# Minibinder variants against a Pasteurellaceae nucleotidyltransferase substrate binding protein

Target sequence (TIGR01987 family, possibly a single domain): MVEQITRLKQRFEHYQKALTQLMEAVEKYSNTQENIIKEGLIQRFEFTHELAWKLMKDILQYEGDFEGGSRTTTRQAFNLGYISQGEIWMEMIKTRNLTVHTYNEDILEDEFNKIISQYFPLLVEFKQKVETLCQNLD

Starting binder: SERERRIARNFRMMRVLAKIVKQMSKQLAKAIKDEDGKASLNIAKAIGAINSAIAEIATKVVNS

Predicted complex (target, then binder):
């Protein structure tokens, strides 16, 4: 119990740092024409999203017996109200399976725009939810 | 102070989200003008989600 709370709070600190770095990239580079910068922002998204779903898993394991990968974890987090817009969260999982250097520029542009307009706001929303949860665990 | 730094970070985040809403509002106006029902619905839902995130951040600032 105490070890689970400590681990959850440590992962939340890492999530907040990753989300801040992603926010800075969105703030500075949302209108960039440079593909290497788009790729860098996508990688910051991927890292932040990995921390997000693992944080969901920490929360579910704190609440009870839970095991699962990213899809099962995300679905259960939605069912229990820890995240909104479960279909868009599932799209984030598909985005992580793409490699930028194996696809054309249209795919890169589409992913970049989805991250900024759809995924990043949901990552911010999740941060707010977890922050409130962590305050109630103290 | 840490409280002042936290409030500043929260306002910075709200400014970023507000810029996204501004861009998406232009896209929504175009989708409506073009009578594109699917695009209009999807963009409107995304704006709603962003505004919800802004409201949650603002609530924490007001309560801090």
């Amino acid at each position: 119990m105490v070890e689970q709370i400590t681990r959850l709070k440590q992962r939340f600190e890492h999530y907040q740092k990753a989300l801040t770095q992603l926010m800075e990239a969105v703030e500075k580079y949302s209108n960039t024409q440079e593909n290497i910068i788009k790729e860098g922002l996508i990688q910051r998204f991927e890292f932040t999203h990995e921390l997000a779903w693992k944080l969901m898993k920490d929360i579910l394991q704190y609440e009870g017996d839970f095991e699962g990968g990213s899809r099962t974890t995300t679905r259960q987090a939605f069912n229990l109200g820890y995240i909104s817009q479960g279909e868009i969260w599932m799209e984030m999982i598909k985005t992580r399976n793409l490699t930028v250097h194996t696809y054309n520029e249209d795919i890169l542009e589409d992913e970049f725009n989805k991250i900024i307009s759809q995924y990043f706001p949901l990552l911010v929303e999740f941060k707010q939810k977890v922050e409130t949860l962590c305050q109630n665990l103290d | 102070s840490e409280r002042e730094r936290r409030i500043a970070r929260n306002f910075r985040m709200m400014r970023v989200l507000a810029k996204i809403v501004k861009q998406m509002s232009k896209q929504l106006a175009k989708a409506i003008k073009d009578e594109d029902g699917k695009a209009s619905l999807n963009i409107a839902k995304a704006i709603g989600a962003i505004n919800s995130a802004i409201a949650e951040i603002a609530t924490k600032v007001v309560n801090s």

The site was mostly helical, with the target's hydrophobic M23, I116, F120, P121 and V124 bordered by E24, E27, E125 and E131. The binder's first helix covered much of the hydrophobic patch, and its second ran from target P121 to T132.

All structures and changes in binding were computed from modelled interfaces, and none was measured. Each candidate was built on and compared with the baseline, the best design up to that point. Mutations always refer to the binder.

## Helix 1 at the borders of the patch

M24Q replaced a methionine that lay against target S117. The candidate ranked far higher and became the baseline. Q24 kept the same contact, so the contacts alone did not explain the gain, though an amide may suit this polar border better.

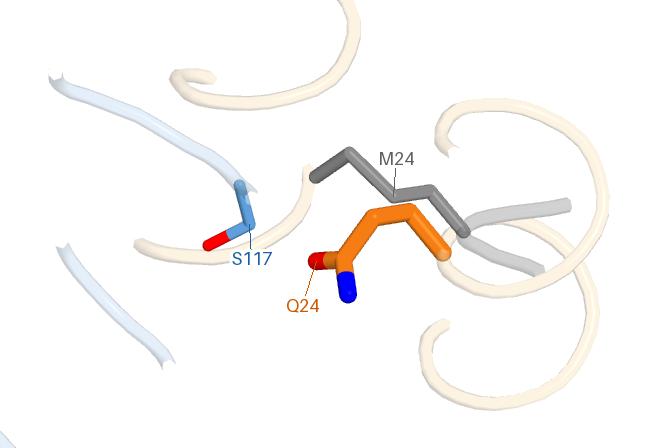
M24Q beside target S117, with the old side chain in gray, the new one in orange and target residues in blue. Here and below, any dashes link polar atoms that lie close in one sampled model; a bond that most other predictions lack is treated as absent in the text.

R12F put an aromatic ring in place of an arginine that touched target M23 and formed a salt bridge with target E27. It was predicted to impair binding. F12 still reached the methionine but could not pair with the glutamate, and binder M13 and V16 lost some hydrophobic contacts. Both losses may have contributed.

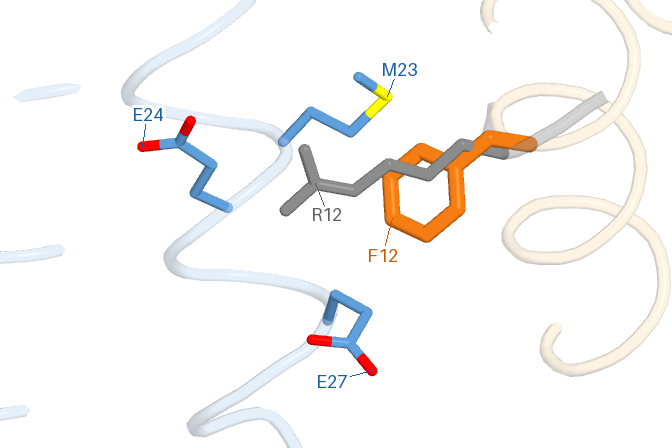
R12F with target M23, E24 and E27.

D34S changed an aspartate that had no lasting contact with the target. The ranking was essentially unchanged, and the mutation was not kept. S34 also stayed out of the interface, and a new backbone hydrogen bond between binder K45 and target Q85 brought no evident benefit.

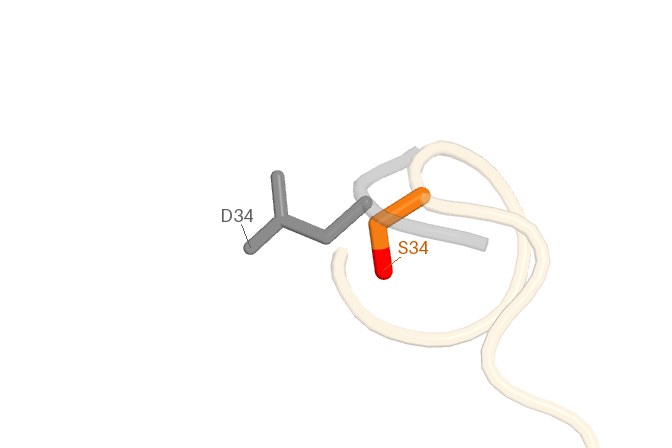
D34S, with no target residue near enough to draw.

## Charged residues around the patch

R12V/K45Y/K60R altered three basic residues, which formed salt bridges with target E27, E87 and E131, respectively. Binder K60 also hydrogen-bonded to target Q128 and T132. This candidate was expected to be a much weaker binder. R60 kept the lysine's partners, whereas V12 touched only target M23 and Y45 made a backbone hydrogen bond to target Q85. Lost charge pairing was a plausible cause, but the mutations were not tested separately.

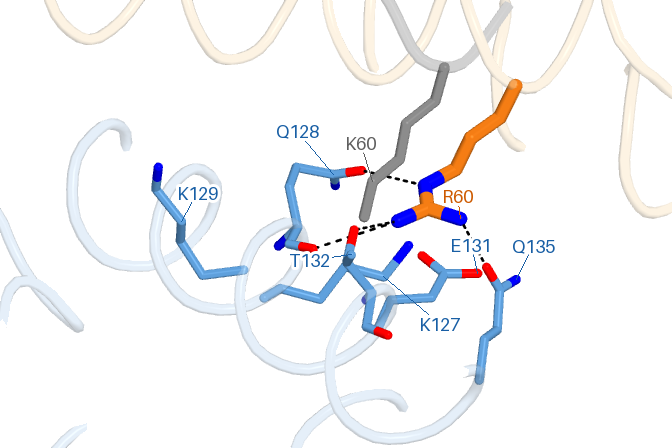
K60R with nearby target residues, including Q128, E131 and T132.

M13E introduced a charge where methionine rested on target M23, F120 and V124. It ranked lower. The binder shifted, with E13 retaining target M23 and forming a salt bridge with target K127. That pair apparently did not make up for the reduced hydrophobic packing and the loss of binder R12's contacts.

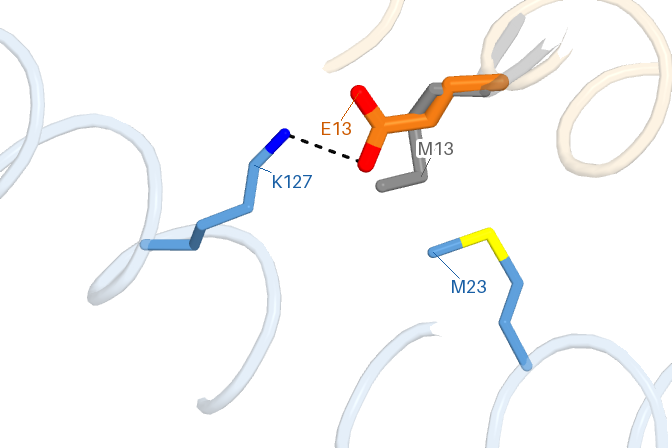
M13E with target M23 and K127, the old binder superimposed on the new pose.

R12K shortened the basic side chain that contacted target M23 and E27. The model predicted weaker binding. K12 preserved both the packing and the salt bridge, leaving no clear explanation in the contacts. Arginine's reach and broad guanidinium group may fit this acidic edge better.

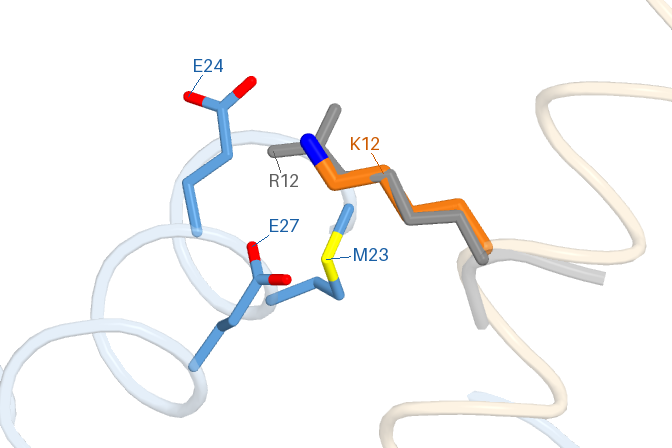
R12K alongside target M23, E24 and E27.

## The Q85 loop and the hydrophobic center

A49N gave a polar side chain to a helix 2 position where alanine touched target L122. It was predicted to improve binding greatly and was carried forward. N49 lay against target Q85 and hydrogen-bonded to it, while binder K19, I20 and Q23 gained contacts with target E27, V26 and N31, respectively. The link to the loop may have helped seat both helices.

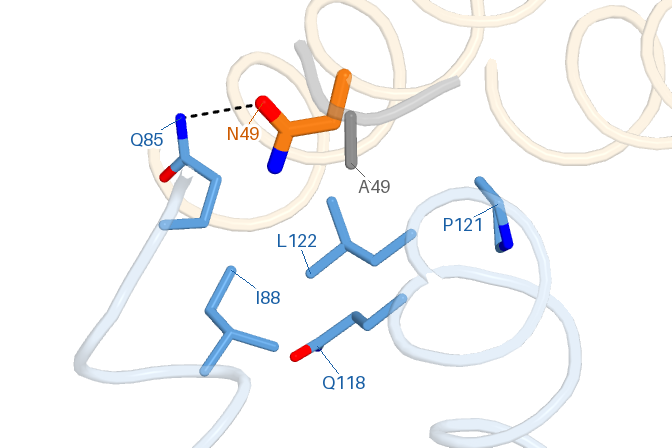
A49N with target Q85, I88, Q118, P121 and L122.

I20M exchanged an isoleucine nestled among target V26, I116 and F120 for a longer, unbranched residue. The candidate ranked far lower. It could not be placed reliably on the target, so its contacts were unknown. The site probably favored isoleucine's compact shape over hydrophobicity alone.

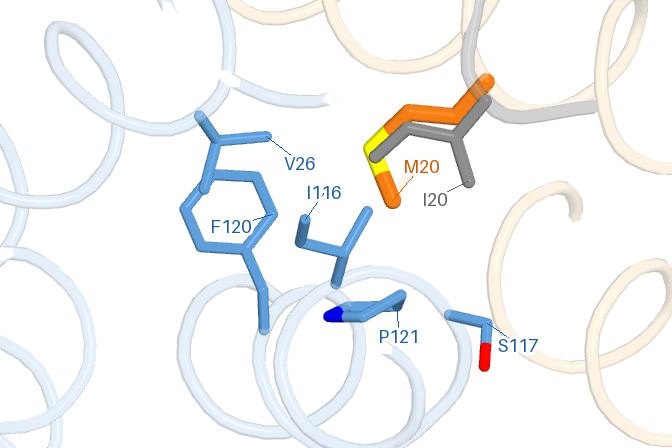
I20M among target residues including V26, I116 and F120.

I20M/Q23S/A46L combined that exchange with changes to binder Q23, which hydrogen-bonded to target N31, and binder A46, which grazed target S117 and Q118. A much weaker binder was expected, and again no dependable pose emerged. Since I20M had done this alone, little could be inferred about its companions.

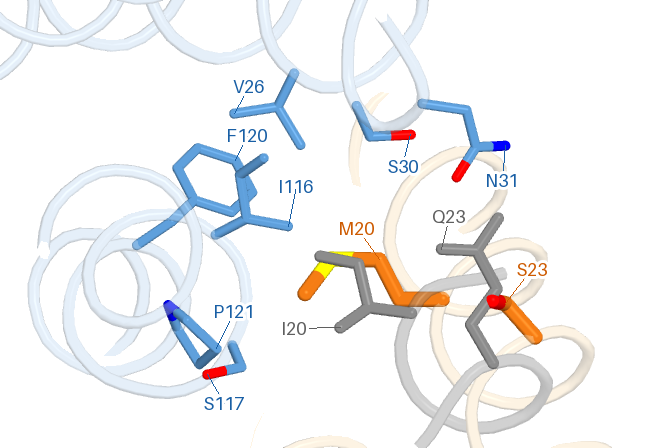
I20M and Q23S with target residues including V26, N31, I116 and F120.

M13G/N49L/I50T changed the methionine on target M23, F120 and V124, the asparagine bonded to target Q85, and the isoleucine on target P121. Predicted binding was severely impaired, and the binder's placement was uncertain. Less hydrophobic surface, the missing amide or a helix loosened by glycine could each have played a part.

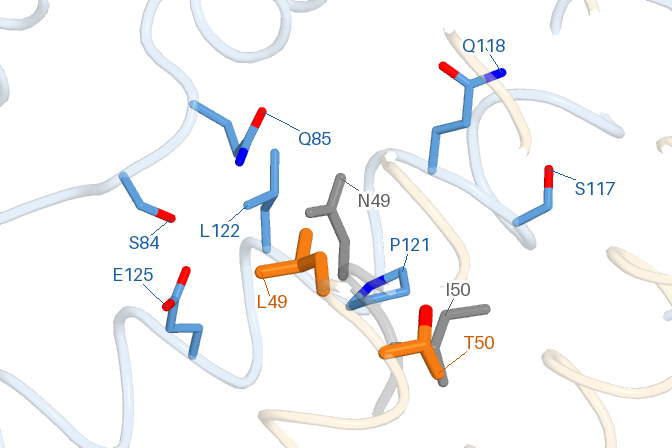
N49L and I50T with target residues including Q85, P121 and L122.

L17F/I50W/K60G enlarged two residues that sat on target P121, the leucine also touching target F120, and removed the lysine side chain that engaged target Q128, E131 and T132. It ranked far below the baseline. Both rings found hydrophobic contacts, but the binder moved, binder R12 lost its salt bridge to target E27, and G60 only brushed target Q128. Crowding at the center, loss of the lysine anchor, or both may have been responsible.

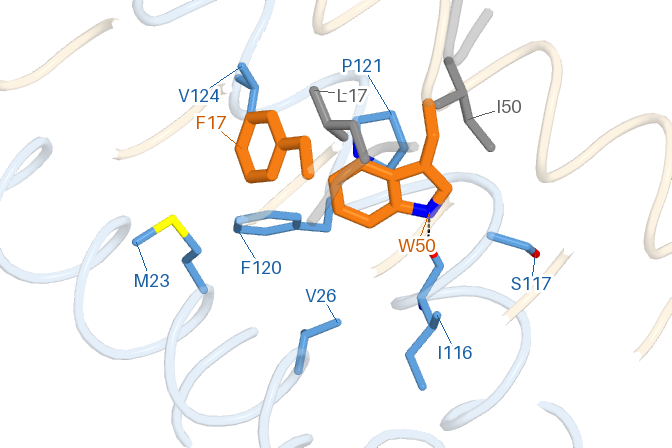
I50W and L17F with target residues including I116, F120, P121 and V124.

## Helix 1 along target M23

R9M replaced an arginine with no persistent partner on the target. The candidate ranked higher and became the baseline. M9 made only glancing contact with target T20 and M23, and some contacts elsewhere disappeared, so the reason was unclear. A neutral side chain may be easier to accommodate beside the target's methionine.

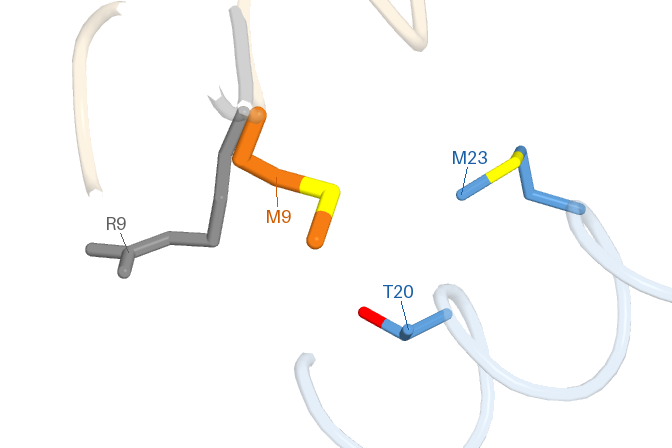
R9M near target T20 and M23.

V16N placed an amide where valine fitted against target M23, V26, E27 and F120. This was predicted to impair binding sharply. In the shifted complex, N16 reached only target M23, and binder R12 lost its salt bridges to target E24 and E27. Burying a polar group without a hydrogen-bond partner was probably unfavorable.

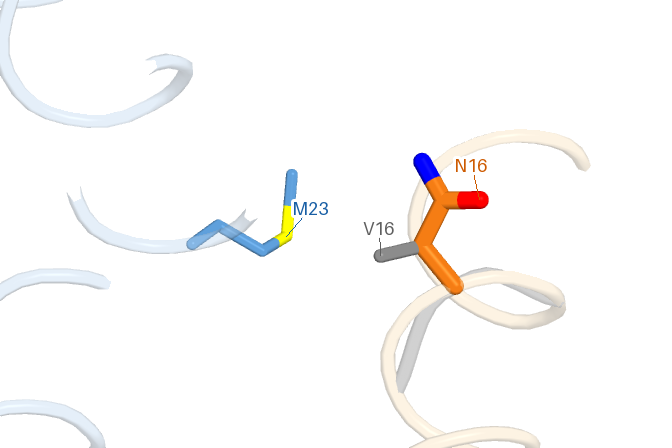
V16N with target M23, the old binder superimposed on the new pose.

## Both helices across the site

M13E/A53I/E56Q changed both helices. The methionine had contacted target L19, M23, F120 and V124, and the alanine had scarcely reached target P121 and E125. The glutamate had touched target Q128 while lying near the like charge of target E125. The candidate was expected to be a stronger binder, and all three mutations entered the baseline.

E13 touched target M23 and V124, formed a salt bridge with target K127 and hydrogen-bonded to target Q128. I53 packed against target P121, L122 and E125, and Q56 hydrogen-bonded to that same glutamate. Because M13E alone had ranked lower on an earlier baseline, fuller packing and relief of repulsion on helix 2 may have offset its cost or changed its fit. No single mutation could be credited.

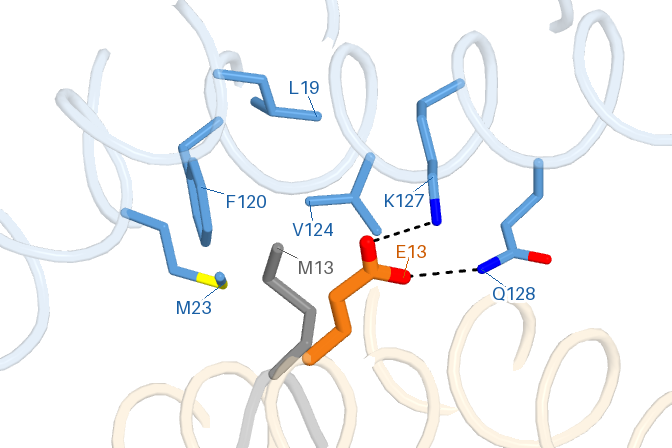
M13E with target L19, M23, F120, V124, K127 and Q128.

E13K/Q23L/A46D reversed the charge paired with target K127, removed an amide now bonded to target S30, and put an acid where alanine skimmed target S117. It ranked far lower, with no trustworthy pose. Repulsion between binder K13 and target K127 was one possible cause, along with the lost hydrogen bond and the added acid.

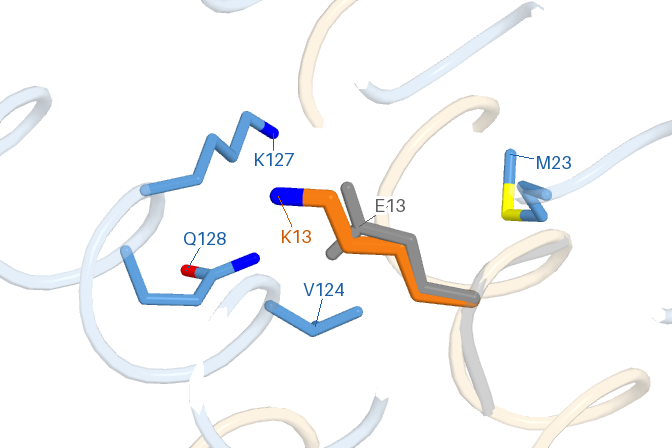
E13K with target M23, V124, K127 and Q128, the variant superimposed on the earlier design's pose.

R12E/L17V/I50R changed the arginine paired with target E24 and E27, the leucine on target F120 and P121, and the isoleucine on target P121. Much weaker binding was predicted. The pose shifted, leaving E12 near the like charge of target E27 and V17 hardly in reach of target F120. R50 still touched the proline and hydrogen-bonded to the backbone of target S117. Repulsion and looser packing likely outweighed that bond.

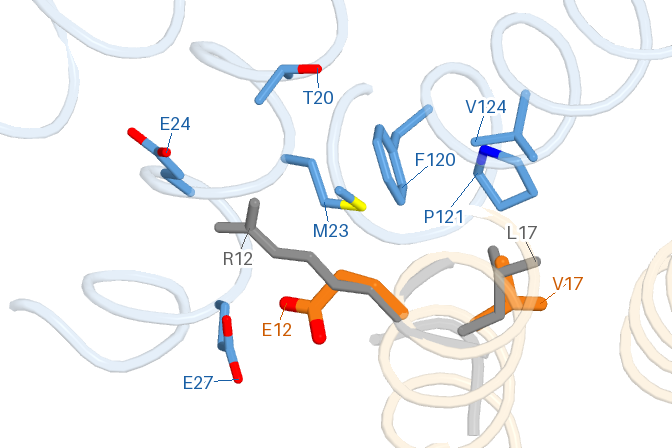
R12E and L17V with target residues including E24, E27, F120 and P121.

## The whole interface

The best design carried R9M/M13E/M24Q/A49N/A53I/E56Q. It ranked far higher than the start, and its interface was predicted with confidence.

Final binder: SERERRIAMNFREMRVLAKIVKQQSKQLAKAIKDEDGKASLNIAKAIGNINSIIAQIATKVVNS

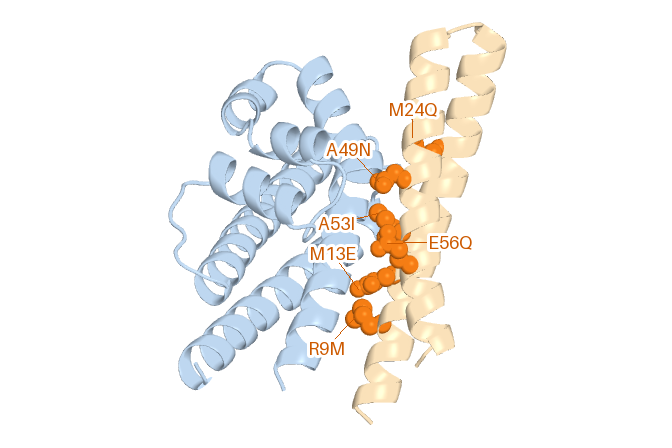
The final complex, with the target in pale blue, the binder in pale orange and side chains that differ from the start as orange spheres.

The predictions favored an aliphatic center, with binder V16, L17, I20 and I50 covering the patch around target M23, F120 and P121. Single mutations supported valine at 16 and isoleucine at 20, while the evidence for 17 and 50 came only from combinations.

Around that center, they favored arginine at binder position 12 facing target E24 and E27, glutamine at 24 beside target S117, asparagine at 49 near the target's Q85 loop, and methionine at 9. Binder E13, I53 and Q56 were favored as a set, facing target K127, L122 and E125, respectively. Binder K60 remained paired with target E131, though it was never varied alone.

The changes to avoid, according to the model, were asparagine at 16, methionine at 20 and every tested replacement of R12, even lysine. Glutamate at 13 was disfavored without the accompanying helix 2 mutations, as were combinations that put bulky aromatic, smaller or charged residues at 17 or 50.